The target is a bacterial polymer-forming cytoskeletal protein.

Target sequence: MRIKSEDITIISETSSLEGKLKMPGDVIIMGSFKGSIISRTLEIFKDGKAFGSIEAENVTIAGHFEGELACSGLLTIAKTGTVKGRVAYVALSVERGGLLDAEIFQLESTDTKLIPFDRKKPHTEK

Starting minibinder sequence: SPPPKFTKEQREAIIEFRNAIDNMYKDGSKISSGELKQNMKLFKKILADHGVPSKGMRSAQMLEKLEELKKQQ

Modelled complex:
Amino acid sequence: MRIKSEDITIISETSSLEGKLKMPGDVIIMGSFKGSIISRTLEIFKDGKAFGSIEAENVTIAGHFEGELACSGLLTIAKTGTVKGRVAYVALSVERGGLLDAEIFQLESTDTKLIPFDRKKPHTEK
Amino acid sequence: SPPPKFTKEQREAIIEFRNAIDNMYKDGSKISSGELKQNMKLFKKILADHGVPSKGMRSAQMLEKLEELKKQQ
Repeated sequence: MRIKSEDITIISETSSLEGKLKMPGDVIIMGSFKGSIISRTLEIFKDGKAFGSIEAENVTIAGHFEGELACSGLLTIAKTGTVKGRVAYVALSVERGGLLDAEIFQLESTDTKLIPFDRKKPHTEK
Repeated sequence: SPPPKFTKEQREAIIEFRNAIDNMYKDGSKISSGELKQNMKLFKKILADHGVPSKGMRSAQMLEKLEELKKQQ
């Protein structure tokens, strides 16, 4: 019996979904998603949109995300990407043109658990 | 032990996907979900044949790694 090691889940460019998505593999959003995602990787393509909460190891945002994002590996905001809300990350890369308009919380590199946001909120400066 | 050579079809797929990504950023052209899924499956197989695990890679990372391997040919 052959065991498949990874699944690729794509929310297509014409799709709009709402719910909870818990996948051990790759999730790619080309259309619209509202709700929660737990995955190994998450990639929001240039025209893709997601709202709600995300937990993943490695994340690339080339489209739009708004909500709470917990990234236990590398978070990359591409040149067309926008991220708003609250973001926890271990490593962060923002390409020129990327927009990060969020409360941010840096995780330690040895932290293997995704940590929910604390009720204590960082201040945003004017 | 040298890496396996890319087939012509594999080399063309890598180049075509890079061009599609570049065009998407330049002029807003779109990549279909079917095209993306087909290419990601192919890319994961090529990486595995070269002894490179693709677990945890986003599509951009896979493309970059494949382009690196292609230059070594």

All structures and all changes in binding described here are computed predictions, and none has been checked by measurement.

Q: The binder's Asn39, in helix 2, makes no lasting contact with the target. How does N39Y compare with the starting design?

A: Predicted affinity is about the same. Tyr39 finds no steady partner either, so the added ring probably has nothing to bind. The starting design is kept.

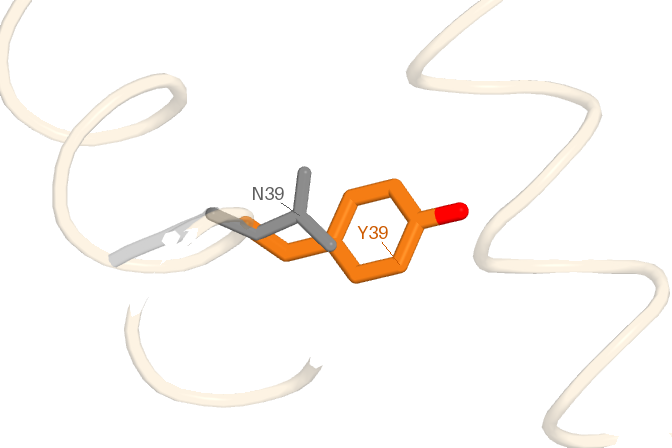
N39Y, with the old side chain gray and the new one orange; target residues, blue in close-ups, are too distant to appear here. Throughout, dashed lines are the polar contacts of just the one model drawn; the text follows the consensus of the predictions, so the two can differ.

Q: The binder's Lys41, in helix 2, grazes the target's Ile8, while Pro53, in a loop, has no steady contact. What does K41L/P53D do?

A: Predicted affinity rises, and this variant becomes the best design so far. Leu41 packs against the target's Ile8, and Asp53 stays out of contact. Leucine plausibly suits an isoleucine neighbor better than charged lysine does, though neither replacement is tried alone.

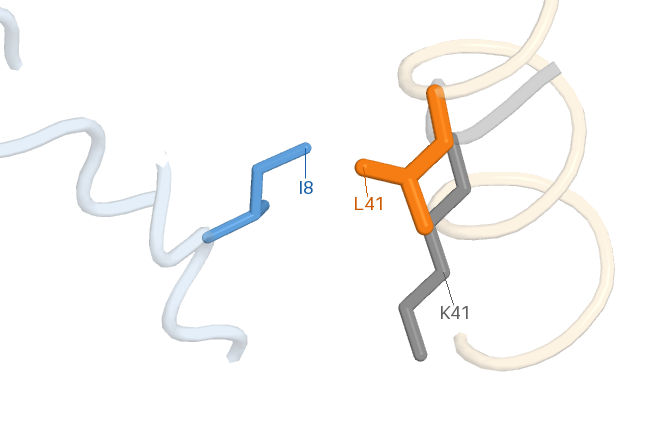
K41L beside the target's Ile8.

Q: The binder's Ser59, in helix 3, hydrogen-bonds to the target's Glu43 through both backbone and side chain. What is the effect of S59D?

A: The predicted effect is strongly negative, and the variant is dropped. The binder cannot be placed reliably on the target, so its new contacts are unknown. Aspartate likely both removes a hydrogen-bond donor and sets a negative charge against the target's glutamate.

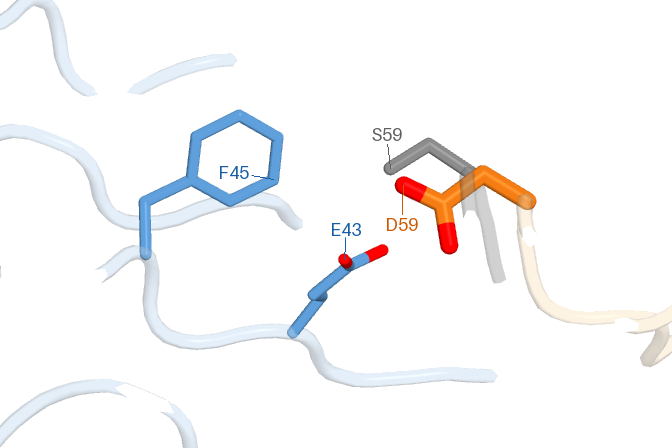
S59D with the target's Glu43 and Phe45.

Q: The binder's loop residue Arg58 lies across the target's Thr41, Glu43, Asn58, Val59 and Thr60, and hydrogen-bonds to Thr60. How does R58T fare?

A: It is expected to be a stronger binder and becomes the best design so far. Thr58 keeps the hydrogen bond and still packs on the target's Glu43, Val59 and Thr60. The binder's Ala60 gains a backbone hydrogen bond to target Glu43, its Met40 reaches target Asp26, and its Ile21 takes over from Ile31 against target Phe45. The compact side chain may let the backbone settle closer to the target's strands.

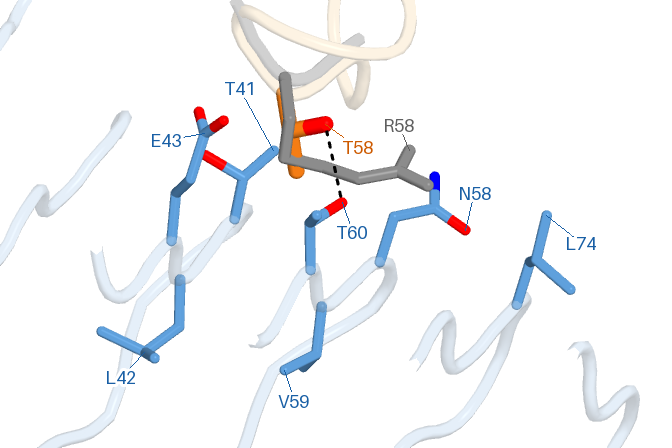
R58T among target residues including Thr41, Glu43, Asn58, Val59 and Thr60.

Q: The binder's Lys26, in helix 1, has no steady partner on the target. What happens with K26N?

A: Predicted affinity falls, so Lys26 stays. Asn26 brushes the target's Lys46, Lys79 and Thr80. The binder's Met24 and Tyr25 gain hydrogen bonds to the target's Lys46 and Glu43 respectively, and Tyr25 meets Phe45. However, both stop packing on Lys46, and Tyr25 also leaves Lys79. The lost packing may outweigh the gains.

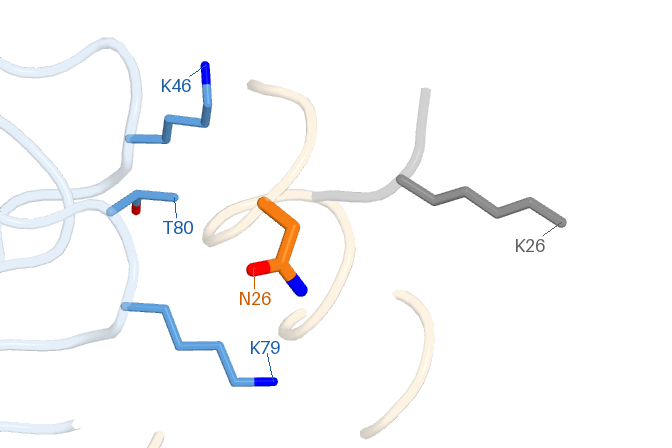
K26N near the target's Lys46, Lys79 and Thr80, with the old binder overlaid on the new pose.

Q: The binder's Lys45, in helix 2, rests against the target's Met1 and Ile3. What does K45Q change?

A: Predicted affinity is much lower, and the replacement is discarded. Gln45 trades that packing for a hydrogen bond to the target's Met1 backbone. Farther away, the binder's Met24 and Tyr25 lose the target's Lys46 and Lys79 respectively. New contacts with the target's Ile3 and Asn58 appear not to make up for this, suggesting a less favorable seating of the whole binder.

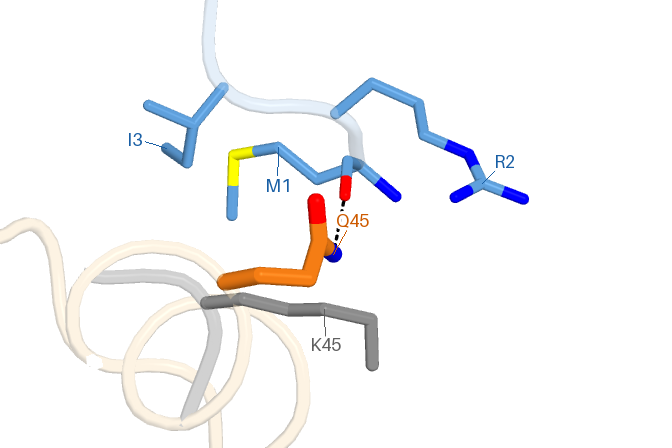
K45Q beside the target's Met1, Arg2 and Ile3.

Q: In binder helix 2, Leu36 sits against the target's Ile10, Ile28, Met30 and Phe45, and Lys37 lightly contacts Ile8 and Ile10. How does L36M/K37F compare with the best design so far?

A: It is expected to be a weaker binder and is set aside. Met36 keeps the same partners, and Phe37 packs on the target's Ile8 and Ile10. The binder's Ile31 regains target Phe45, but its Met40 loses target Ile8. The ring may displace Met40, or flexible methionine may fit less snugly than leucine; the pair cannot separate these possibilities.

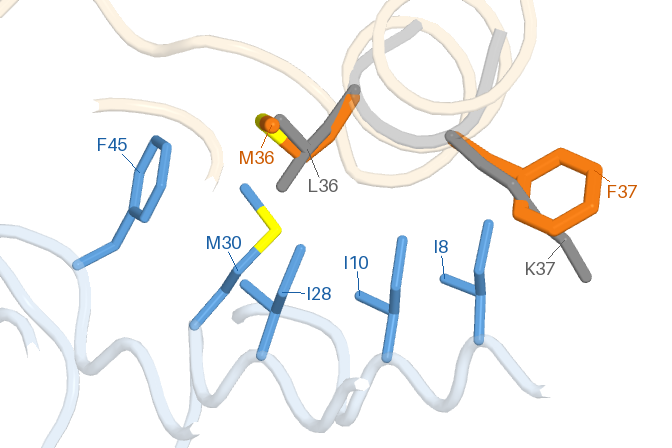
L36M/K37F with the target's Ile8, Ile10, Ile28, Met30 and Phe45.

Q: The binder's Leu36 still occupies the patch formed by the target's Ile10, Ile28, Met30 and Phe45. What does L36A do on its own?

A: Predicted affinity is lower, so leucine is retained. Ala36 only skims the target's Ile10, Met30 and Phe45 and no longer reaches Ile28. The binder's Met24 and Tyr25 also lose packing, although its residues 58, 60 and 61 gain some. A methyl group is probably too small to cover this hydrophobic patch.

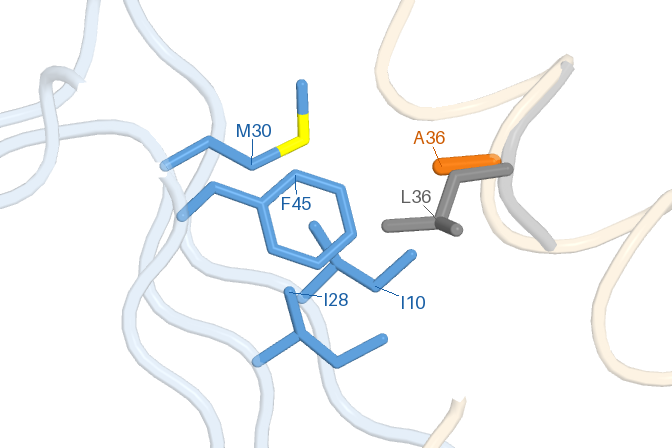
L36A facing the target's Ile10, Ile28, Met30 and Phe45.

Q: The binder's Thr58 packs on the target's Glu43, Val59 and Thr60 and hydrogen-bonds to Thr60. What follows from T58V?

A: Predicted affinity falls sharply, and Thr58 stays. Val58 lies against the target's Thr41, Glu43 and Asn58 instead, without the hydrogen bond. The binder's Met24 and Tyr25 leave target Lys46, and Tyr25 shifts from Lys79 toward Ala62 and Thr80. Valine has nearly threonine's shape but no hydroxyl, which points to the bond with target Thr60, also made by arginine, as an anchor.

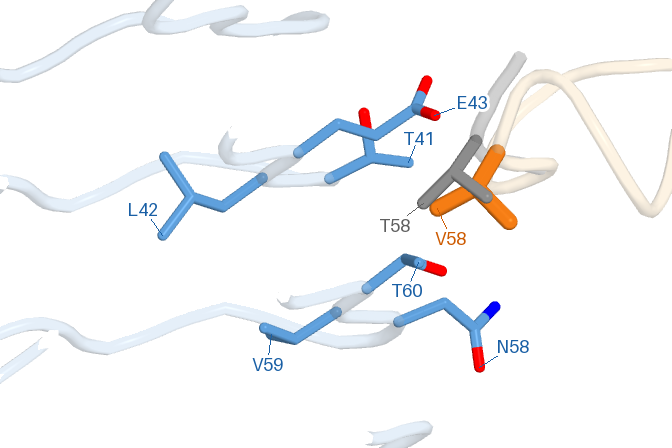
T58V among target residues including Thr41, Glu43, Asn58 and Thr60.

Q: The binder's Met24, in helix 1, lies on the target's Phe45 and Lys46, and its loop residue Lys30 just reaches the target's Asp47. What is the result of M24K/K30A?

A: This variant is expected to be a much weaker binder and is not kept. Neither new residue holds a steady contact, and the binder's Tyr25 loses the target's Lys46, Lys79 and Thr80. Lysine is probably a poor partner for a phenyl ring flanked by another lysine, but removing the binder's positive charge near target Asp47 may also contribute.

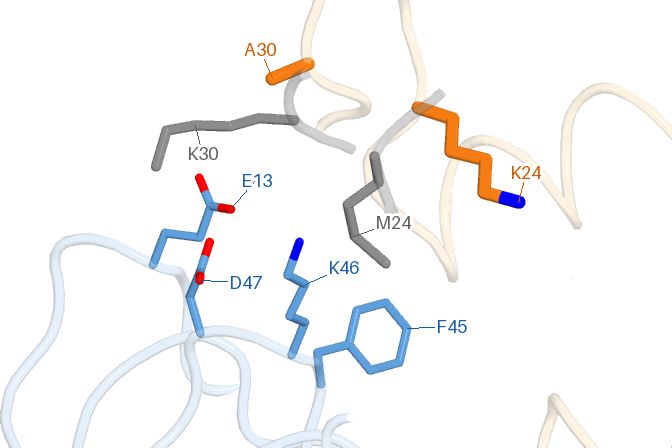
M24K/K30A with the target's Glu13, Phe45, Lys46 and Asp47.

Q: In binder helix 2, Met40 contacts the target's Ile8, Asp26 and Ile28, and Leu41 also packs on Ile8. How does M40V/L41W fare?

A: The predicted effect is large and negative, so both replacements are discarded. Val40 keeps the target's Ile8 but loses Asp26 and Ile28, and Trp41 hardly meets Ile8. Valine may be too short and tryptophan too bulky to sit well, though their shares of the loss are unknown.

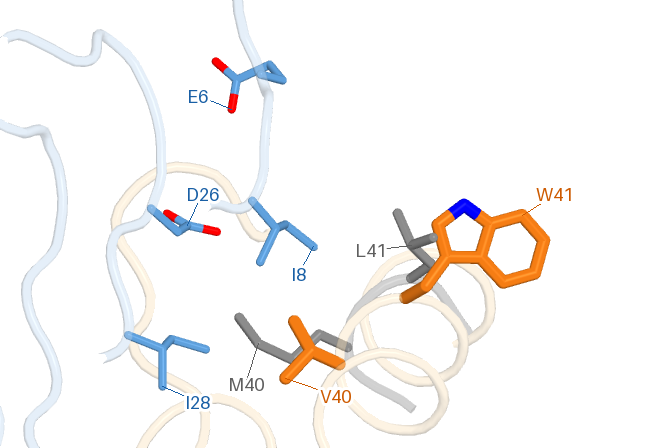
M40V/L41W near the target's Glu6, Ile8, Asp26 and Ile28.

Q: The binder's Gln61, in helix 3, makes glancing contact with the target's Asn58 and Leu74. What does Q61N do?

A: Predicted affinity is higher, making this the best design so far. Asn61 lightly touches the target's Asn58 and Thr60. The shorter amide may fit more easily here, but such faint contacts do not explain the gain.

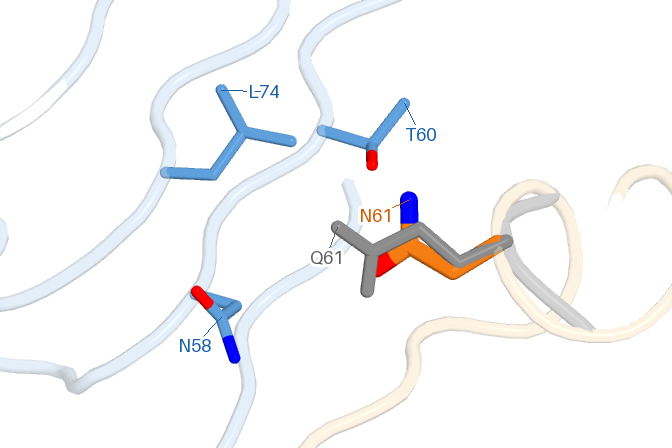
Q61N with the target's Asn58, Thr60 and Leu74.

Q: The binder's Ala48, in helix 2, has no persistent contact with the target. What is the effect of A48P?

A: Predicted affinity is essentially unchanged, and Ala48 is kept. Pro48 likewise stays clear of the target. Proline often disrupts helices, but it may be tolerated here because it falls toward the end of one.

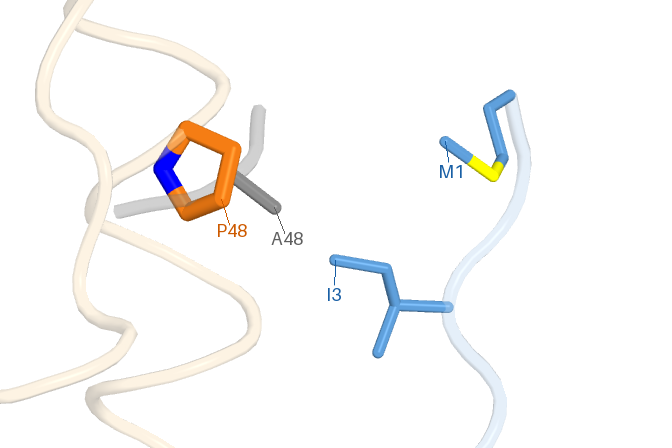
A48P with the target's Met1 and Ile3.

Q: The binder's Ile21, in helix 1, packs on the target's Phe45, while Thr58 contacts the target's Glu43, Val59 and Thr60, hydrogen-bonding to Thr60. What happens with I21V/T58S?

A: Predicted affinity falls steeply, and the variant is dropped. Val21 loses the target's Phe45, though the binder's Ile31 picks it up. Ser58 still touches the target's Glu43 and Thr60 but loses Val59 and the hydrogen bond, and the binder's Ala60 no longer bonds to Glu43. Threonine's methyl group may help hold its hydroxyl in place, although the shortening at position 21 could also account for the decline.

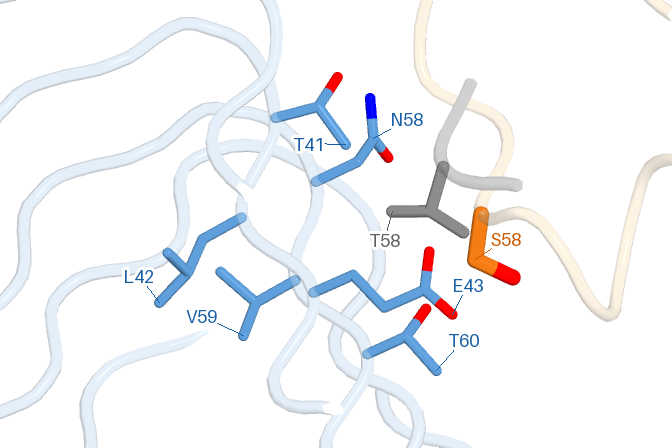
T58S among target residues including Glu43, Val59 and Thr60.

Q: The binder's loop residue Lys55 lies against the target's Arg40. How does K55W compare with the best design so far?

A: The predicted effect is negative, so Lys55 remains. Trp55 keeps the target's Arg40 and spreads onto Asp7, Pro24 and Gly25. Since it also removes a pairing of like charges, the contacts do not account for the loss; perhaps this partly polar surface suits a large ring poorly.

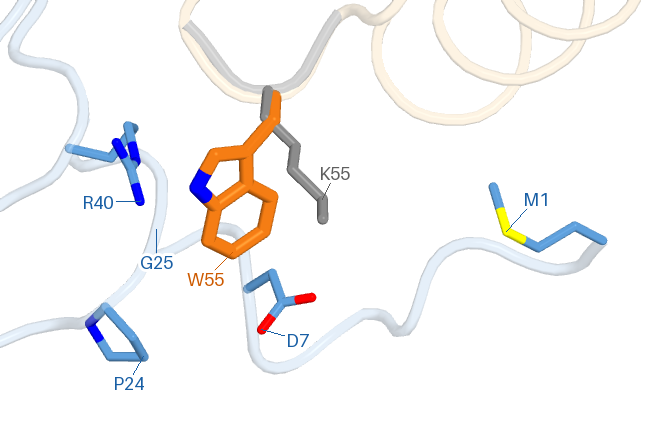
K55W with target residues including Asp7, Pro24, Gly25 and Arg40.

Q: The binder's loop residue Lys30 now forms salt bridges with the target's Glu13 and Asp47. Its Ala60, in helix 3, makes a backbone hydrogen bond to the target's Glu43. What does K30N/A60F do?

A: It is expected to be a weaker binder and is not carried forward. Asn30 hydrogen-bonds to the target's Glu13, but the salt bridges are gone. Phe60 keeps the backbone bond and adds packing on the target's Thr60, Thr76 and Glu95. The lost charge pairing may be responsible, or the ring may be ill suited to its polar neighbors.

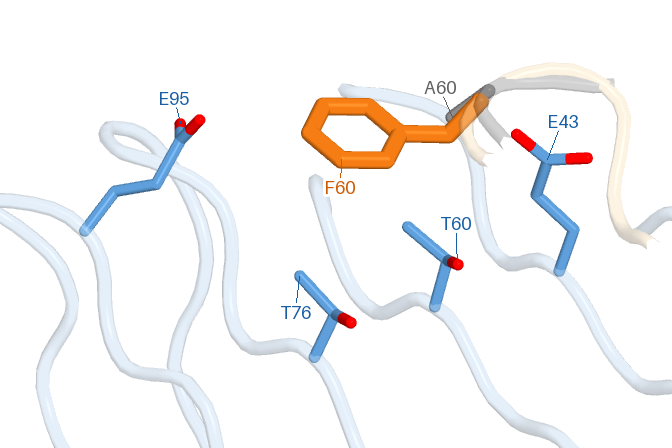
A60F with the target's Glu43, Thr60, Thr76 and Glu95.

Q: The binder's Met24 packs on the target's Phe45 and Lys46, and its Ser33, in helix 2, sits against the target's Ile10. What is the result of M24I/S33F?

A: Predicted affinity is far lower, and both replacements are discarded. No trustworthy arrangement of the complex emerges, so any reason is tentative. Branched isoleucine may lack methionine's reach, or phenylalanine may crowd the space that serine occupies.

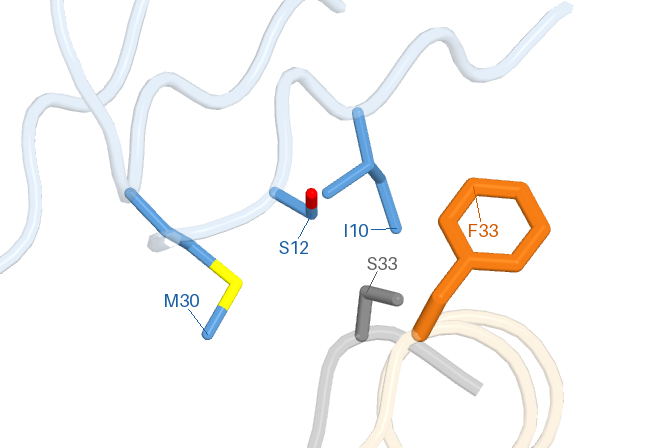
S33F with the target's Ile10, Ser12 and Met30.

Q: The binder's Ala48 remains without a steady partner on the target. How does A48N fare?

A: The predicted effect is neutral, and alanine stays. Asn48 only brushes the target's Met1 and Ile3. Together with the proline variant, this suggests that position 48 contributes little to the interface.

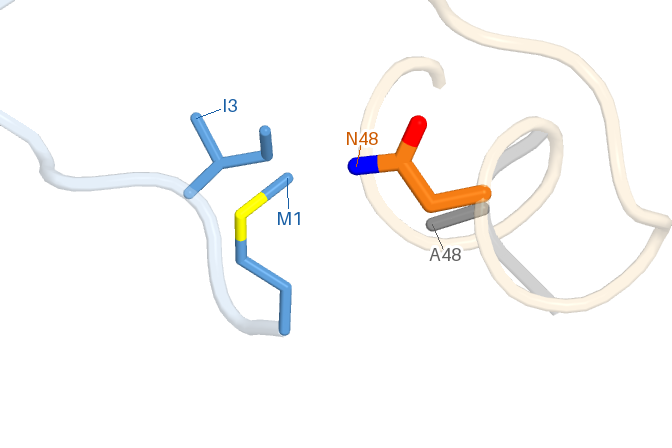
A48N near the target's Met1 and Ile3, with the old binder overlaid on the new pose.

The best design overall carries K41L/P53D/R58T/Q61N. It is expected to be a much stronger binder than the starting design, and its interface is modelled with confidence.

Final sequence: SPPPKFTKEQREAIIEFRNAIDNMYKDGSKISSGELKQNMLLFKKILADHGVDSKGMTSANMLEKLEELKKQQ

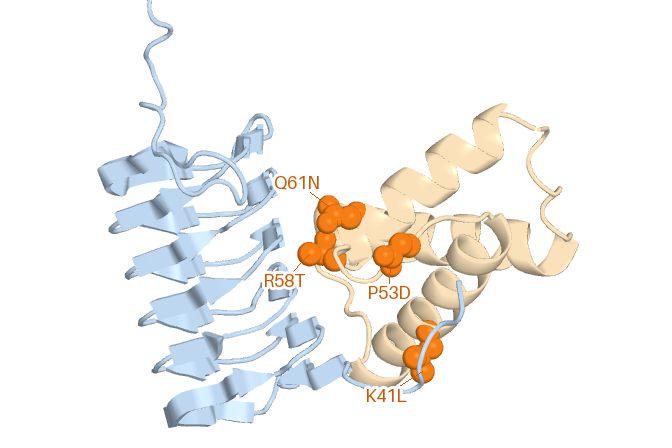
The whole final complex, with the target pale blue, the binder pale orange and the side chains that differ from the start shown as orange spheres.

The predictions favor a binder that covers the target's hydrophobic patch of Ile8, Ile10, Ile28, Met30 and Phe45 with medium-sized nonpolar side chains. The binder's Leu36, Met40 and Leu41 do this from helix 2, while Ile21 and Met24 meet target Phe45 and Tyr25 lies on the target's Lys46, Lys79 and Thr80. Of these binder positions, only 36 is tested alone, and there leucine is favored over alanine.

Along the target's polar strands, the predictions favor small hydrogen-bonding residues. The binder's Thr58 bonds to target Thr60, its Ser59 and the backbone of Ala60 bond to target Glu43, and asparagine is preferred to glutamine at binder position 61. Around the edges, the binder's Lys30 pairs with the target's Glu13 and Asp47, and its Lys44 with Asp26. Lysine is also favored at binder positions 26, 45 and 55, for less clear reasons, whereas positions 39 and 48 tolerate the replacements tried.

The predictions argue against placing an acid opposite the target's Glu43, giving up the hydrogen bond to its Thr60, or shortening the side chains on its hydrophobic patch. Every variant that adds an aromatic ring at the interface also has lower predicted affinity, although most carry a second replacement. On this target, fit and well-placed hydrogen bonds appear to matter more than added contact.